Q: The target is large ribosomal subunit protein uL24: MAETAEHKFKLKKDDTVEIIAGKDKGKRGRILKILRDKDRVVVEGANIVKKAKKRKNQQDRGGIVEIEAALHISNVALVCKKCGPTRIGYKISGETKTRVCRKCGEAL

The starting nanobody, numbered sequentially along its chain, is: QVQLVESGGGLVQAGGSLRLSCAASGFTVPIDEMHWYRQAPGKEREWVAAIERRGGKTHYADSVKGRFTISRDNAKNTVYLQMNSLKPEDTAVYYCNVVIFGFDEGVIRYWGQGTQVTVSA

Predicted complex (target, then binder):
């Protein structure tokens, strides 16, 4: 049993997650970026903030750029194909630790 | 002004090939990732492939793995998608997407206007 595995980040880049709290509750998207030190992730299409973009010339409309801002991992759930949003369990096989859906036991 | 221009779409018979291009201009910082997405009529947009700036590492959706190849030319700031063994299910509008990792922990994304790919039976 590897005690150090408890420090590993449960979510991975490209995981499909559902937002479970806040204004984006119910939205699903891929994880685009992981901020391990802060327990935050960036999810495609979620937590979009708008920032004003400085105009470069008169023909440039200037404008608003949309940025996916980071979310705390407590606000997302990994999506199981069979069960939808689910909690992550683990199955240990030899020295490998595989993420599984806690509702149905399928690999994530 | 930032601009993404896709080209190379068209009509092709099943089993055929197309090569898509997306030229990125107006960027003042390196583009961290370049992606292709597609959207079929009545469906949500889906991710197809990505290529990273450093090392050229590539990633593919399972539905296209082995048939599609993504590549980029950093000198031209252009991403390509070579699509082989095309199927009618590949019919969609294909979108270029670029990703810039922000200093504020966020991700900045830009989208092209898309190019139509139609695969006839």
């Amino acid at each position: 049993m590897a005690e150090t595995a408890e420090h590993k980040f449960k979510l991975k880049k490209d995981d499909t997650v559902e937002i479970i709290a806040g204004k984006d509750k119910g939205k699903r998207g891929r994880i685009l970026k992981i901020l391990r030190d802060k327990d935050r992730v960036v999810v495609e299409g979620a937590n979009i903030v708008k920032k004003a973009k400085k105009r470069k010339n008169q023909q440039d409309r200037g404008g608003i750029v949309e940025i996916e801002a980071a979310l705390h991992i407590s606000n997302v759930a990994l999506v199981c194909k069979k069960c939808g949003p689910t909690r992550i369990g683990y199955k240990i096989s030899g020295e490998t630790k595989t993420r599984v859906c806690r509702k149905c036991g399928e690999a994530l | 002004q930032v601009q993404l221009v896709e080209s190379g779409g068209g009509l092709v018979q099943a089993g055929g090939s197309l090569r898509l291009s997306c030229a990125a201009s107006g960027f003042t910082v390196p583009i961290d990732e370049m992606h292709w997405y597609r959207q079929a009529p009545g469906k949500e947009r889906e991710w197809v492939a990505a290529i990273e700036r450093r090392g050229g590492k590539t990633h593919y959706a399972d539905s296209v793995k082995g048939r599609f190849t993504i590549s980029r030319d950093n000198a031209k700031n252009t991403v390509y998608l070579q699509m082989n063994s095309l199927k009618p299910e590949d019919t969609a509008v294909y979108y270029c997407n670029v990703v810039i990792f922000g200093f504020d922990e966020g991700v900045i994304r830009y989208w092209g206007q898309g190019t139509q790919v139609t695969v006839s039976a």

A: Every structure and outcome here reflects a computed view of the interface, not a laboratory measurement.

Q: What do the binder substitutions R54S in CDR2 and E105D in CDR3 do in the first trial?

A: Predicted affinity increases greatly, and this becomes the working design. Position 54 has no lasting target contact either way. E105 lies against target L35 and pairs with K38 and R40; the shorter aspartate gives up the R40 salt bridge but also rests against K38. Binder V107 additionally reaches target L32. A snugger loop may help, though neither substitution can be credited alone.

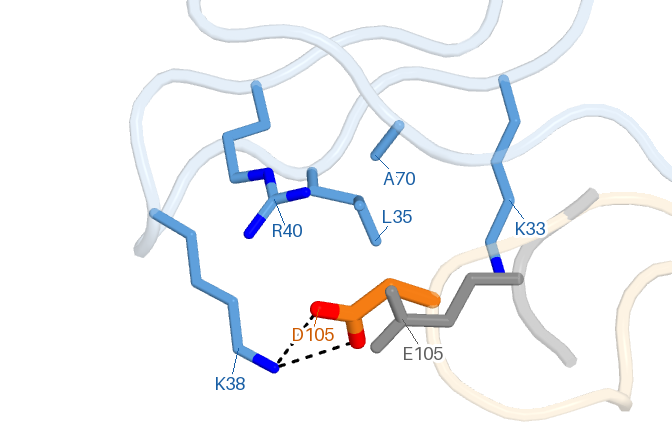
E105D, with the old side chain gray, the new one orange, and target residues including L35, K38 and R40 blue. Each close-up shows one of several predicted models, with close polar atoms joined by dashes; the text goes by what most predictions agree on, which may be fewer bonds.

Q: What about V99L and D104E, both in CDR3?

A: The pair scores below the working design and is dropped. The longer leucine reaches target L32, while either acid at 104 only grazes target K33. These contacts don't explain the decline.

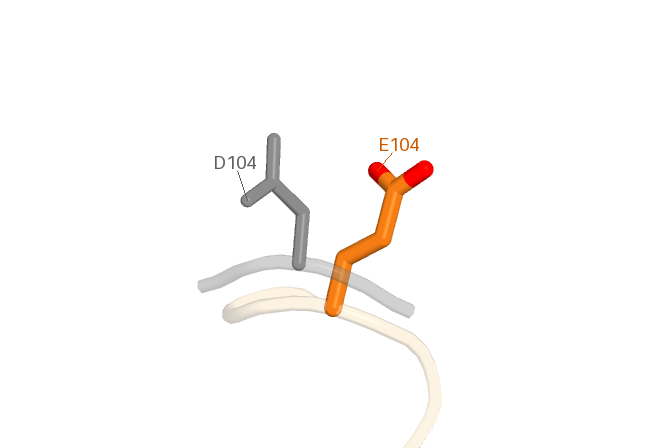
D104E, with no target residue near enough to be drawn.

Q: How do E52S, G102K and I108L fare?

A: They are predicted to stabilize the complex, and all three join the working design. Serine at 52 loses a salt bridge to target K13, position 102 stays uninvolved, and leucine at 108 contacts target V65 instead of I67. Binder E33 and K57 gain salt bridges to target R30 and D14, respectively, which may outweigh the losses, although E33 also nears the like-charged D14.

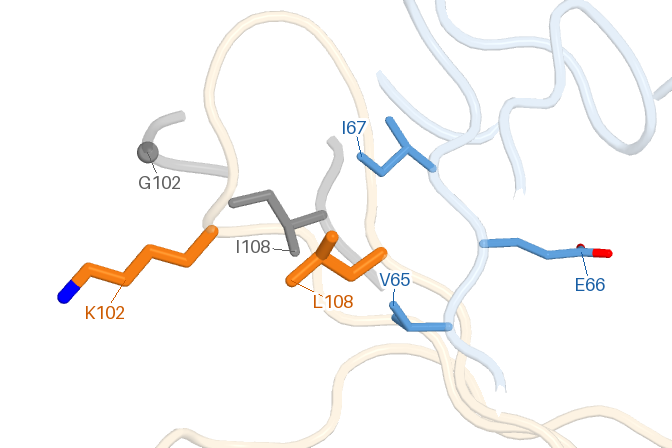
I108L and G102K, with target V65, E66 and I67.

Q: And H59D with F103W?

A: Predicted binding is much weaker, so neither stays. Binder H59 rests against target D14 and R30, and F103 against target I67. The variant cannot be placed reliably, so repulsion from D14 or crowding by tryptophan is only a guess.

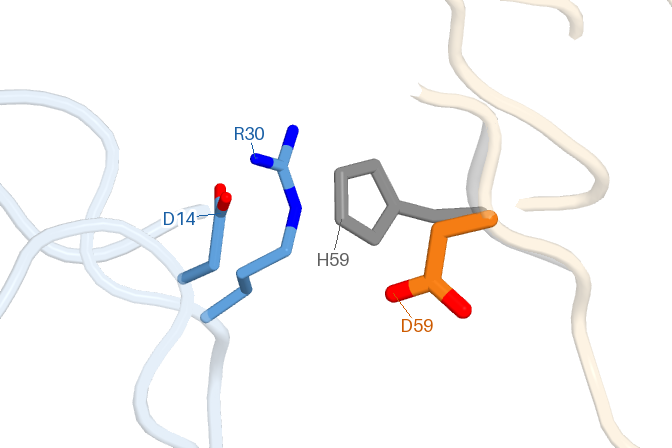
H59D laid onto the working design's pose, with target D14 and R30.

Q: What happens with K57D, D104E and G106E?

A: They are computed to be highly unfavorable and are discarded. Reversing the charge at 57 removes the salt bridge to target D14. E104 still pairs with target K38 but approaches the acidic D37. Glutamate at 106 trades glycine's backbone hydrogen bond to target K33 for contact with I67 and A69, a nonpolar patch that probably suits a charge poorly.

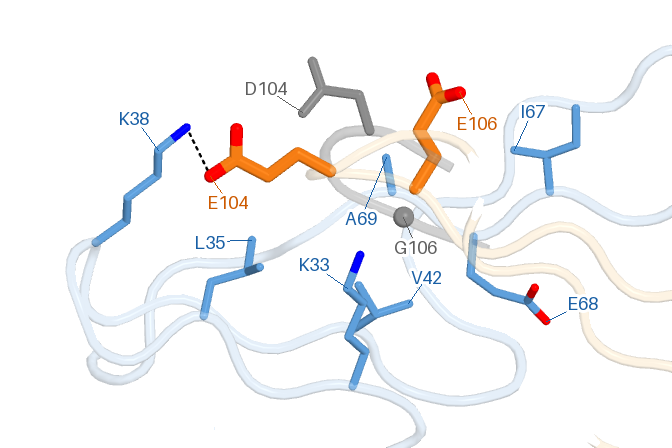
G106E and D104E, with target residues including K33, K38, I67 and A69.

Q: What comes of F103Q, V107L and L108F?

A: This trial scores far below the working design. Glutamine loses the ring's contact with target I67 and the backbone bond to K33. L107 keeps its backbone pairing with target E68, while F108 moves from V65 to I67. Binder F101 and G106 also lose their bonds to target K33, suggesting a loosened loop.

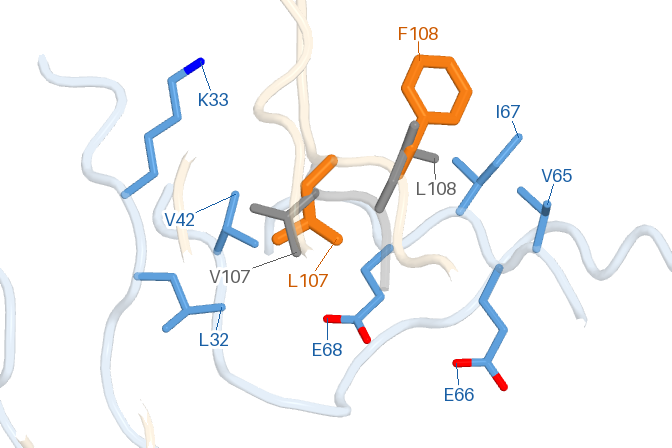
V107L and L108F, with target residues including V42, V65, I67 and E68.

Q: How about D104P, D105L and Y110F?

A: Predicted affinity decreases sharply, and no dependable pose emerges. In the working design, D104 pairs with target K38, D105 now pairs with target R40 and bonds to the backbone of A70, and Y110 lies on target V65. Removing both acids plausibly leaves that basic patch without partners.

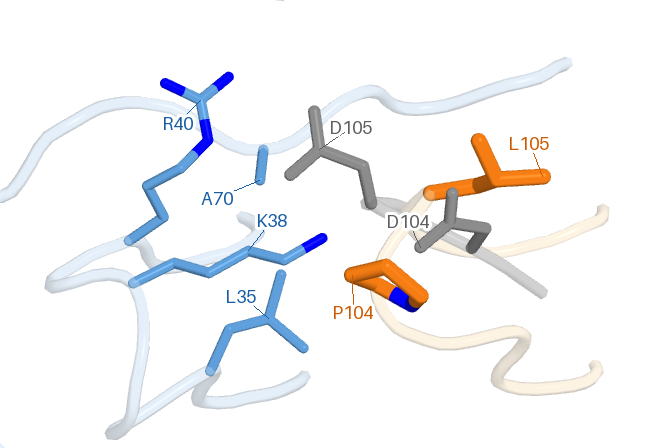
D105L and D104P laid onto the working design's pose, with target L35, K38, R40 and A70.

Q: What do D105E and R109I give?

A: They are predicted to destabilize the complex greatly. E105 reaches both target K38 and R40, but isoleucine loses arginine's salt bridges to target E44 and E68 and its backbone bond to E66, resting instead on L32 and E68. The binder shifts, and its E33 and K57 lose salt bridges too. Losing the positive charge is a likely contributor.

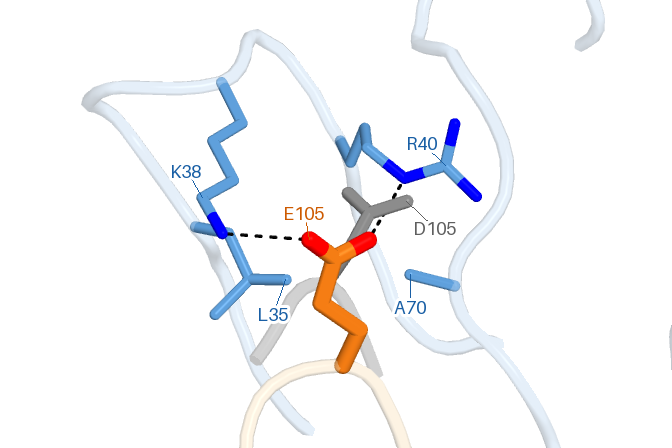
D105E, with target L35, K38, R40 and A70.

Q: And F103S, G106F and Y110N?

A: Predicted binding is weaker, so the working design stands. Serine keeps the backbone bond to target K33 but leaves I67, which the new F106 covers along with target V49 and A69. N110 only brushes target I64 and V65, and the binder's salt bridges to R30 and D14 disappear. The added ring apparently cannot compensate.

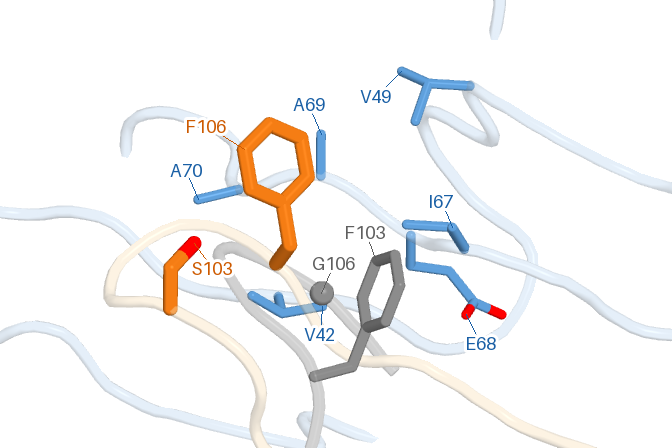
G106F and F103S, with target residues including V49, I67 and A69.

Q: What is the outcome for K57E, F103L and R109E?

A: The set is computed to be very unfavorable, with no trustworthy placement. Binder K57 normally pairs with target D14, and R109 with target E44 and E68, so both glutamates would presumably face repulsion. Leucine also replaces the ring lying on target I67.

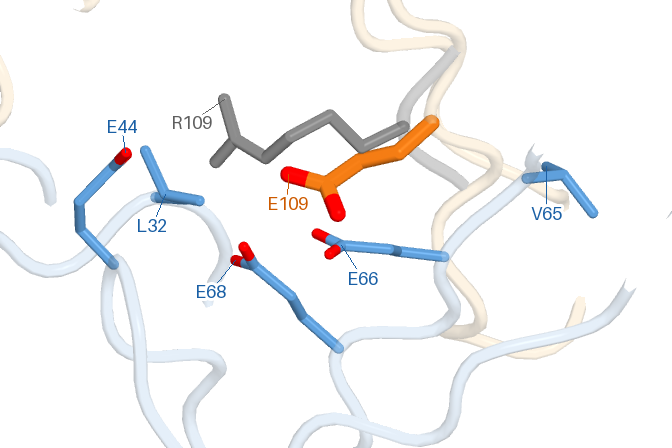
R109E laid onto the working design's pose, with target residues including E44, E66 and E68.

Q: What if R109E comes with F101D and F103H?

A: That also scores far below the working design, and the pose is uncertain. Besides the same charge reversal, polar side chains replace the phenylalanines against target K13 and I67, probably sacrificing nonpolar contact.

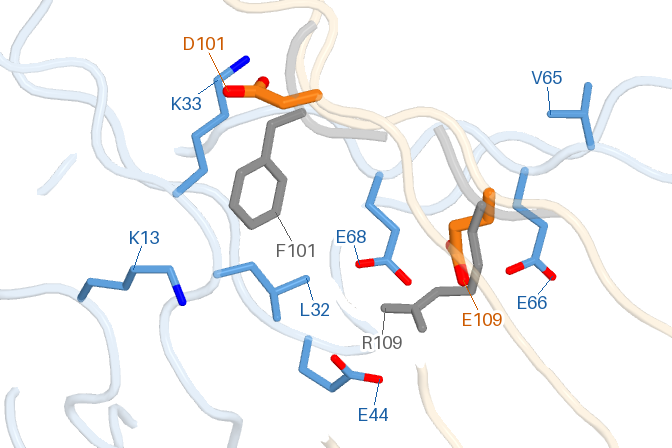
R109E and F101D laid onto the working design's pose, with target residues including K13, K33, E44 and E68.

Q: How does the trial of F101L, G106P and V107A go?

A: Predicted affinity decreases steeply, leaving no clear binding geometry. Binder F101 and G106 ordinarily make backbone hydrogen bonds to target K33, while V107 sits against target K33 and V42. Proline restricts the backbone and lacks an amide hydrogen, and alanine fills less space, so either could disturb this fit.

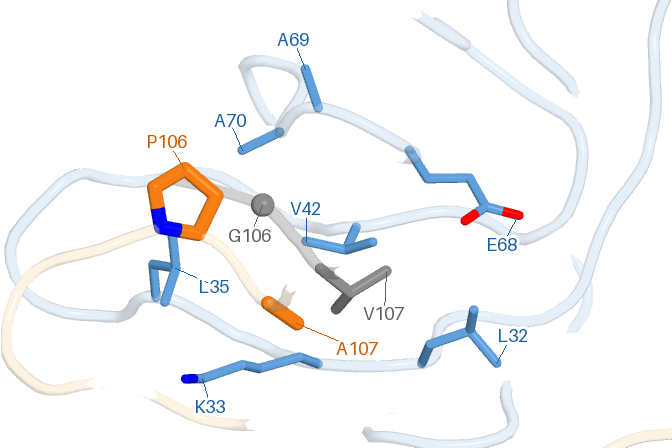
V107A and G106P, with target residues including K33, V42 and E68.

Q: What about V29E in CDR1 with D104E?

A: Predicted binding is essentially unchanged, and the pair is not adopted. Neither residue at 29 engages the target consistently. E104 merely skims target K38 where aspartate forms a salt bridge, suggesting that this bridge is dispensable.

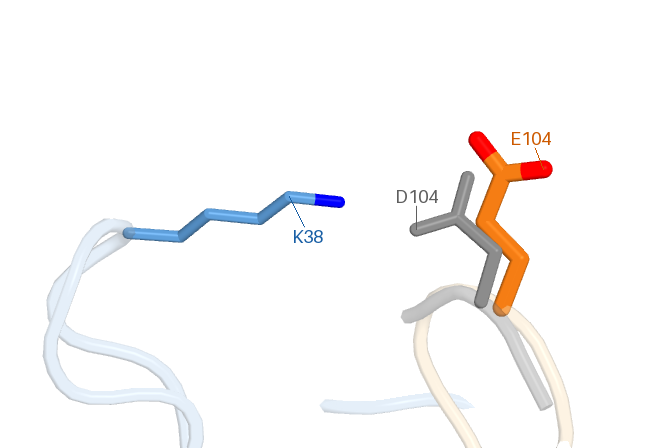
D104E, with target K38.

Q: And K102G with L108I, restoring two starting residues?

A: Together they are computed to be strongly unfavorable, so K102 and L108 stay. Leucine sits against target V65, whereas isoleucine only grazes V65, E66 and I67. K102 has no persistent contact, and glycine hardly reaches target K33. Leucine's shape may fit better, or glycine may make the loop too flexible; the trial cannot separate these.

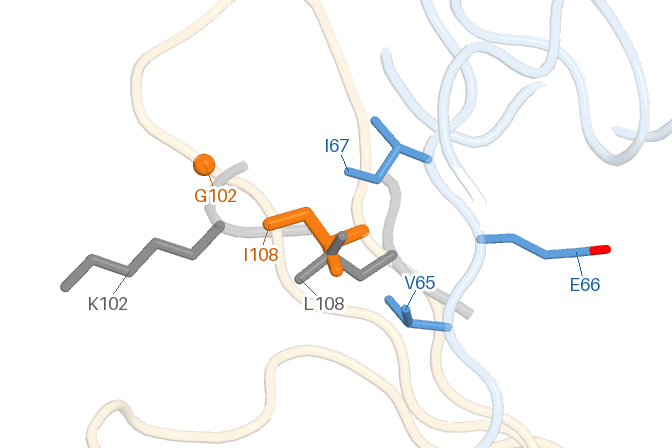
L108I and K102G, with target V65, E66 and I67.

Q: What follows from F101K, F103Y and Y110L?

A: The variant scores far below the working design and has no reliable pose. The original rings contact target K13, I67 and V65, respectively. Lysine at 101 would bring positive charge near target K13 and K33, one possible cause among several.

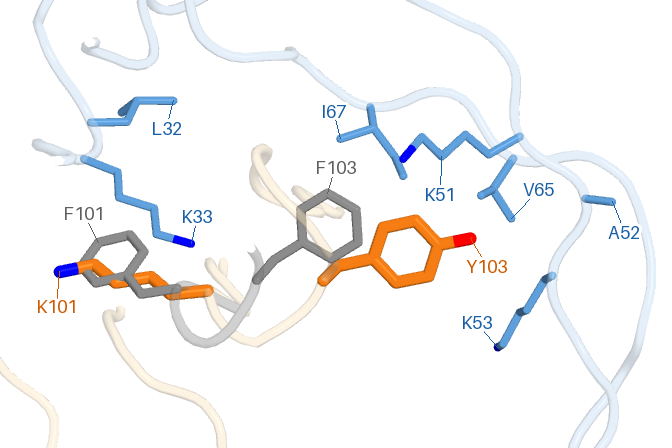
F101K and F103Y, with target residues including L32, K33, V65 and I67.

Q: How do V29E, G55T and V99L compare?

A: Predicted binding is stronger, and all three enter the working design. Positions 29 and 55 make no sustained contact before or after. Unlike valine, L99 reaches target L32; binder F101 joins it there, and W111 settles against target I64. This added nonpolar contact may explain the gain, although V99L scores lower in its earlier pairing with D104E, so any benefit seems to depend on context.

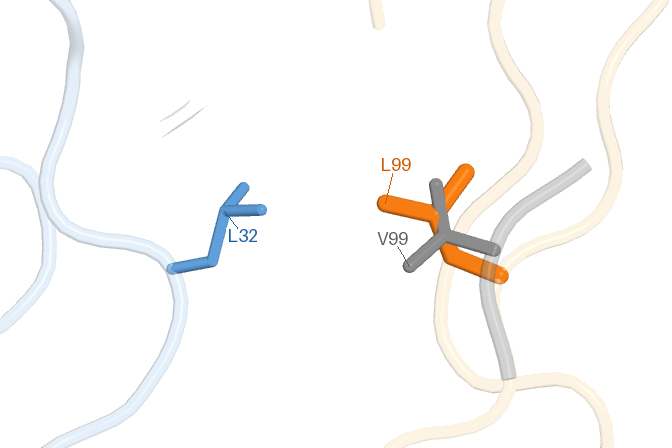
V99L, with target L32.

Q: What do E33H and F103W do?

A: They are predicted to destabilize the complex severely and are set aside. Histidine removes the binder charge that pairs with target K13 and R30, and tryptophan enlarges the ring at target I67. Either could matter, but the variant's placement is too uncertain to tell.

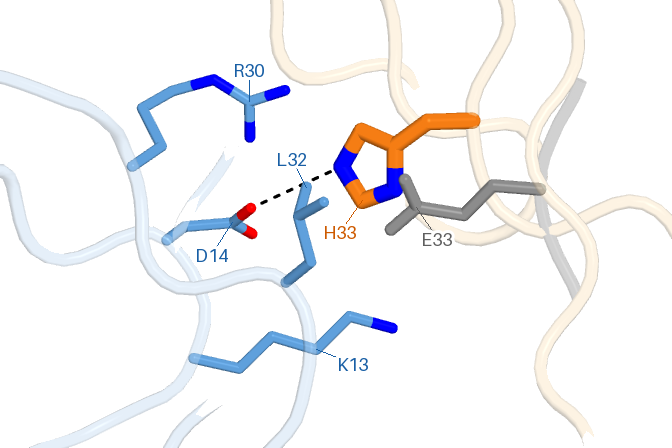
E33H, with target K13, D14, R30 and L32.

Q: And F103N with L108E?

A: Predicted affinity decreases greatly. Both original side chains now rest on target I67. Asparagine disengages, glutamate moves to target V65, and binder D105 loses its backbone bond to target A70. Polar replacements seem ill suited to covering I67.

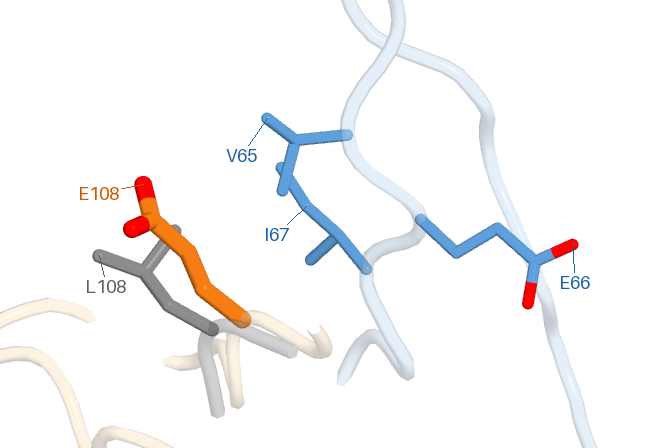
L108E, with target V65, E66 and I67.

Q: What about E33D and F103M?

A: They score far below the working design and are not kept. Methionine preserves the contacts with target K33 and I67, but the shorter aspartate loses the salt bridges to target K13 and R30. Binder F101 also leaves target L32. Reach at position 33 therefore appears important, though methionine may contribute.

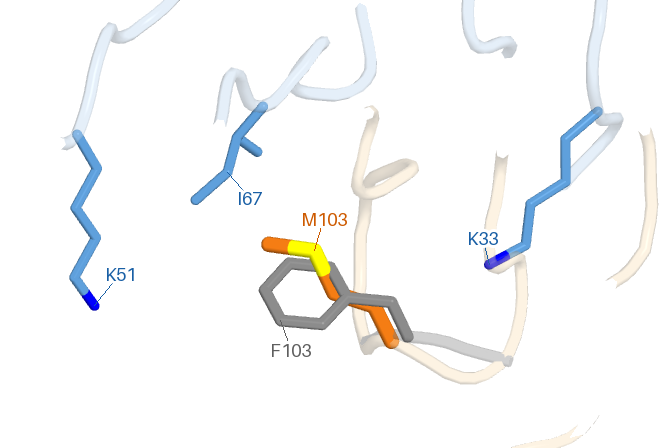
F103M, with target K33, K51 and I67.

Q: Which design is best overall?

A: The one carrying V29E, E52S, R54S, G55T, V99L, G102K, E105D and I108L scores far above the start, with a confidently predicted interface. Its sequence is: QVQLVESGGGLVQAGGSLRLSCAASGFTEPIDEMHWYRQAPGKEREWVAAISRSTGKTHYADSVKGRFTISRDNAKNTVYLQMNSLKPEDTAVYYCNVLIFKFDDGVLRYWGQGTQVTVSA

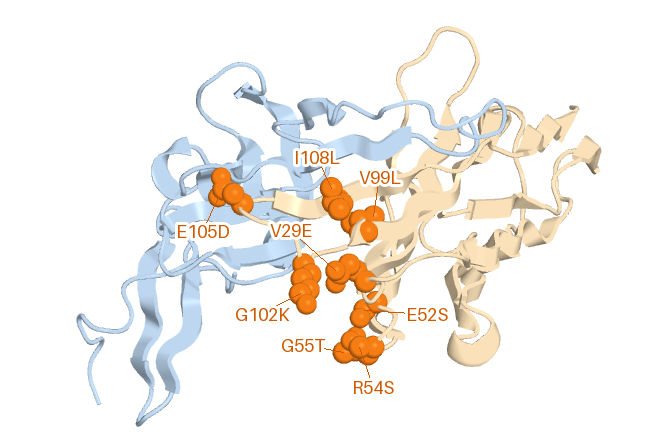
The whole final complex, with the target pale blue, the binder pale orange and side chains that differ from the start as orange spheres.

Q: What does this target want from a binder?

A: The predictions favor a binder whose D105, V107, R109 and W111 pair backbone to backbone with target A70, E68, E66 and I64, while F101, F103 and G106 make backbone bonds to target K33. Hydrophobic side chains cover the surrounding surface: L99 and F101 on target L32, F103 and L108 on I67, V107 on V42, and Y110 on V65.

They also favor matched charges: a long acid at binder 33 for target K13 and R30, lysine at 57 for D14, aspartate at 105 for R40, and arginine at 109 for E44 and E68. They disfavor reversing the charges at 57 and 109, putting polar residues at 101, 103 or 108, and replacing G106. Because every trial combines substitutions, these preferences for single positions remain inferences.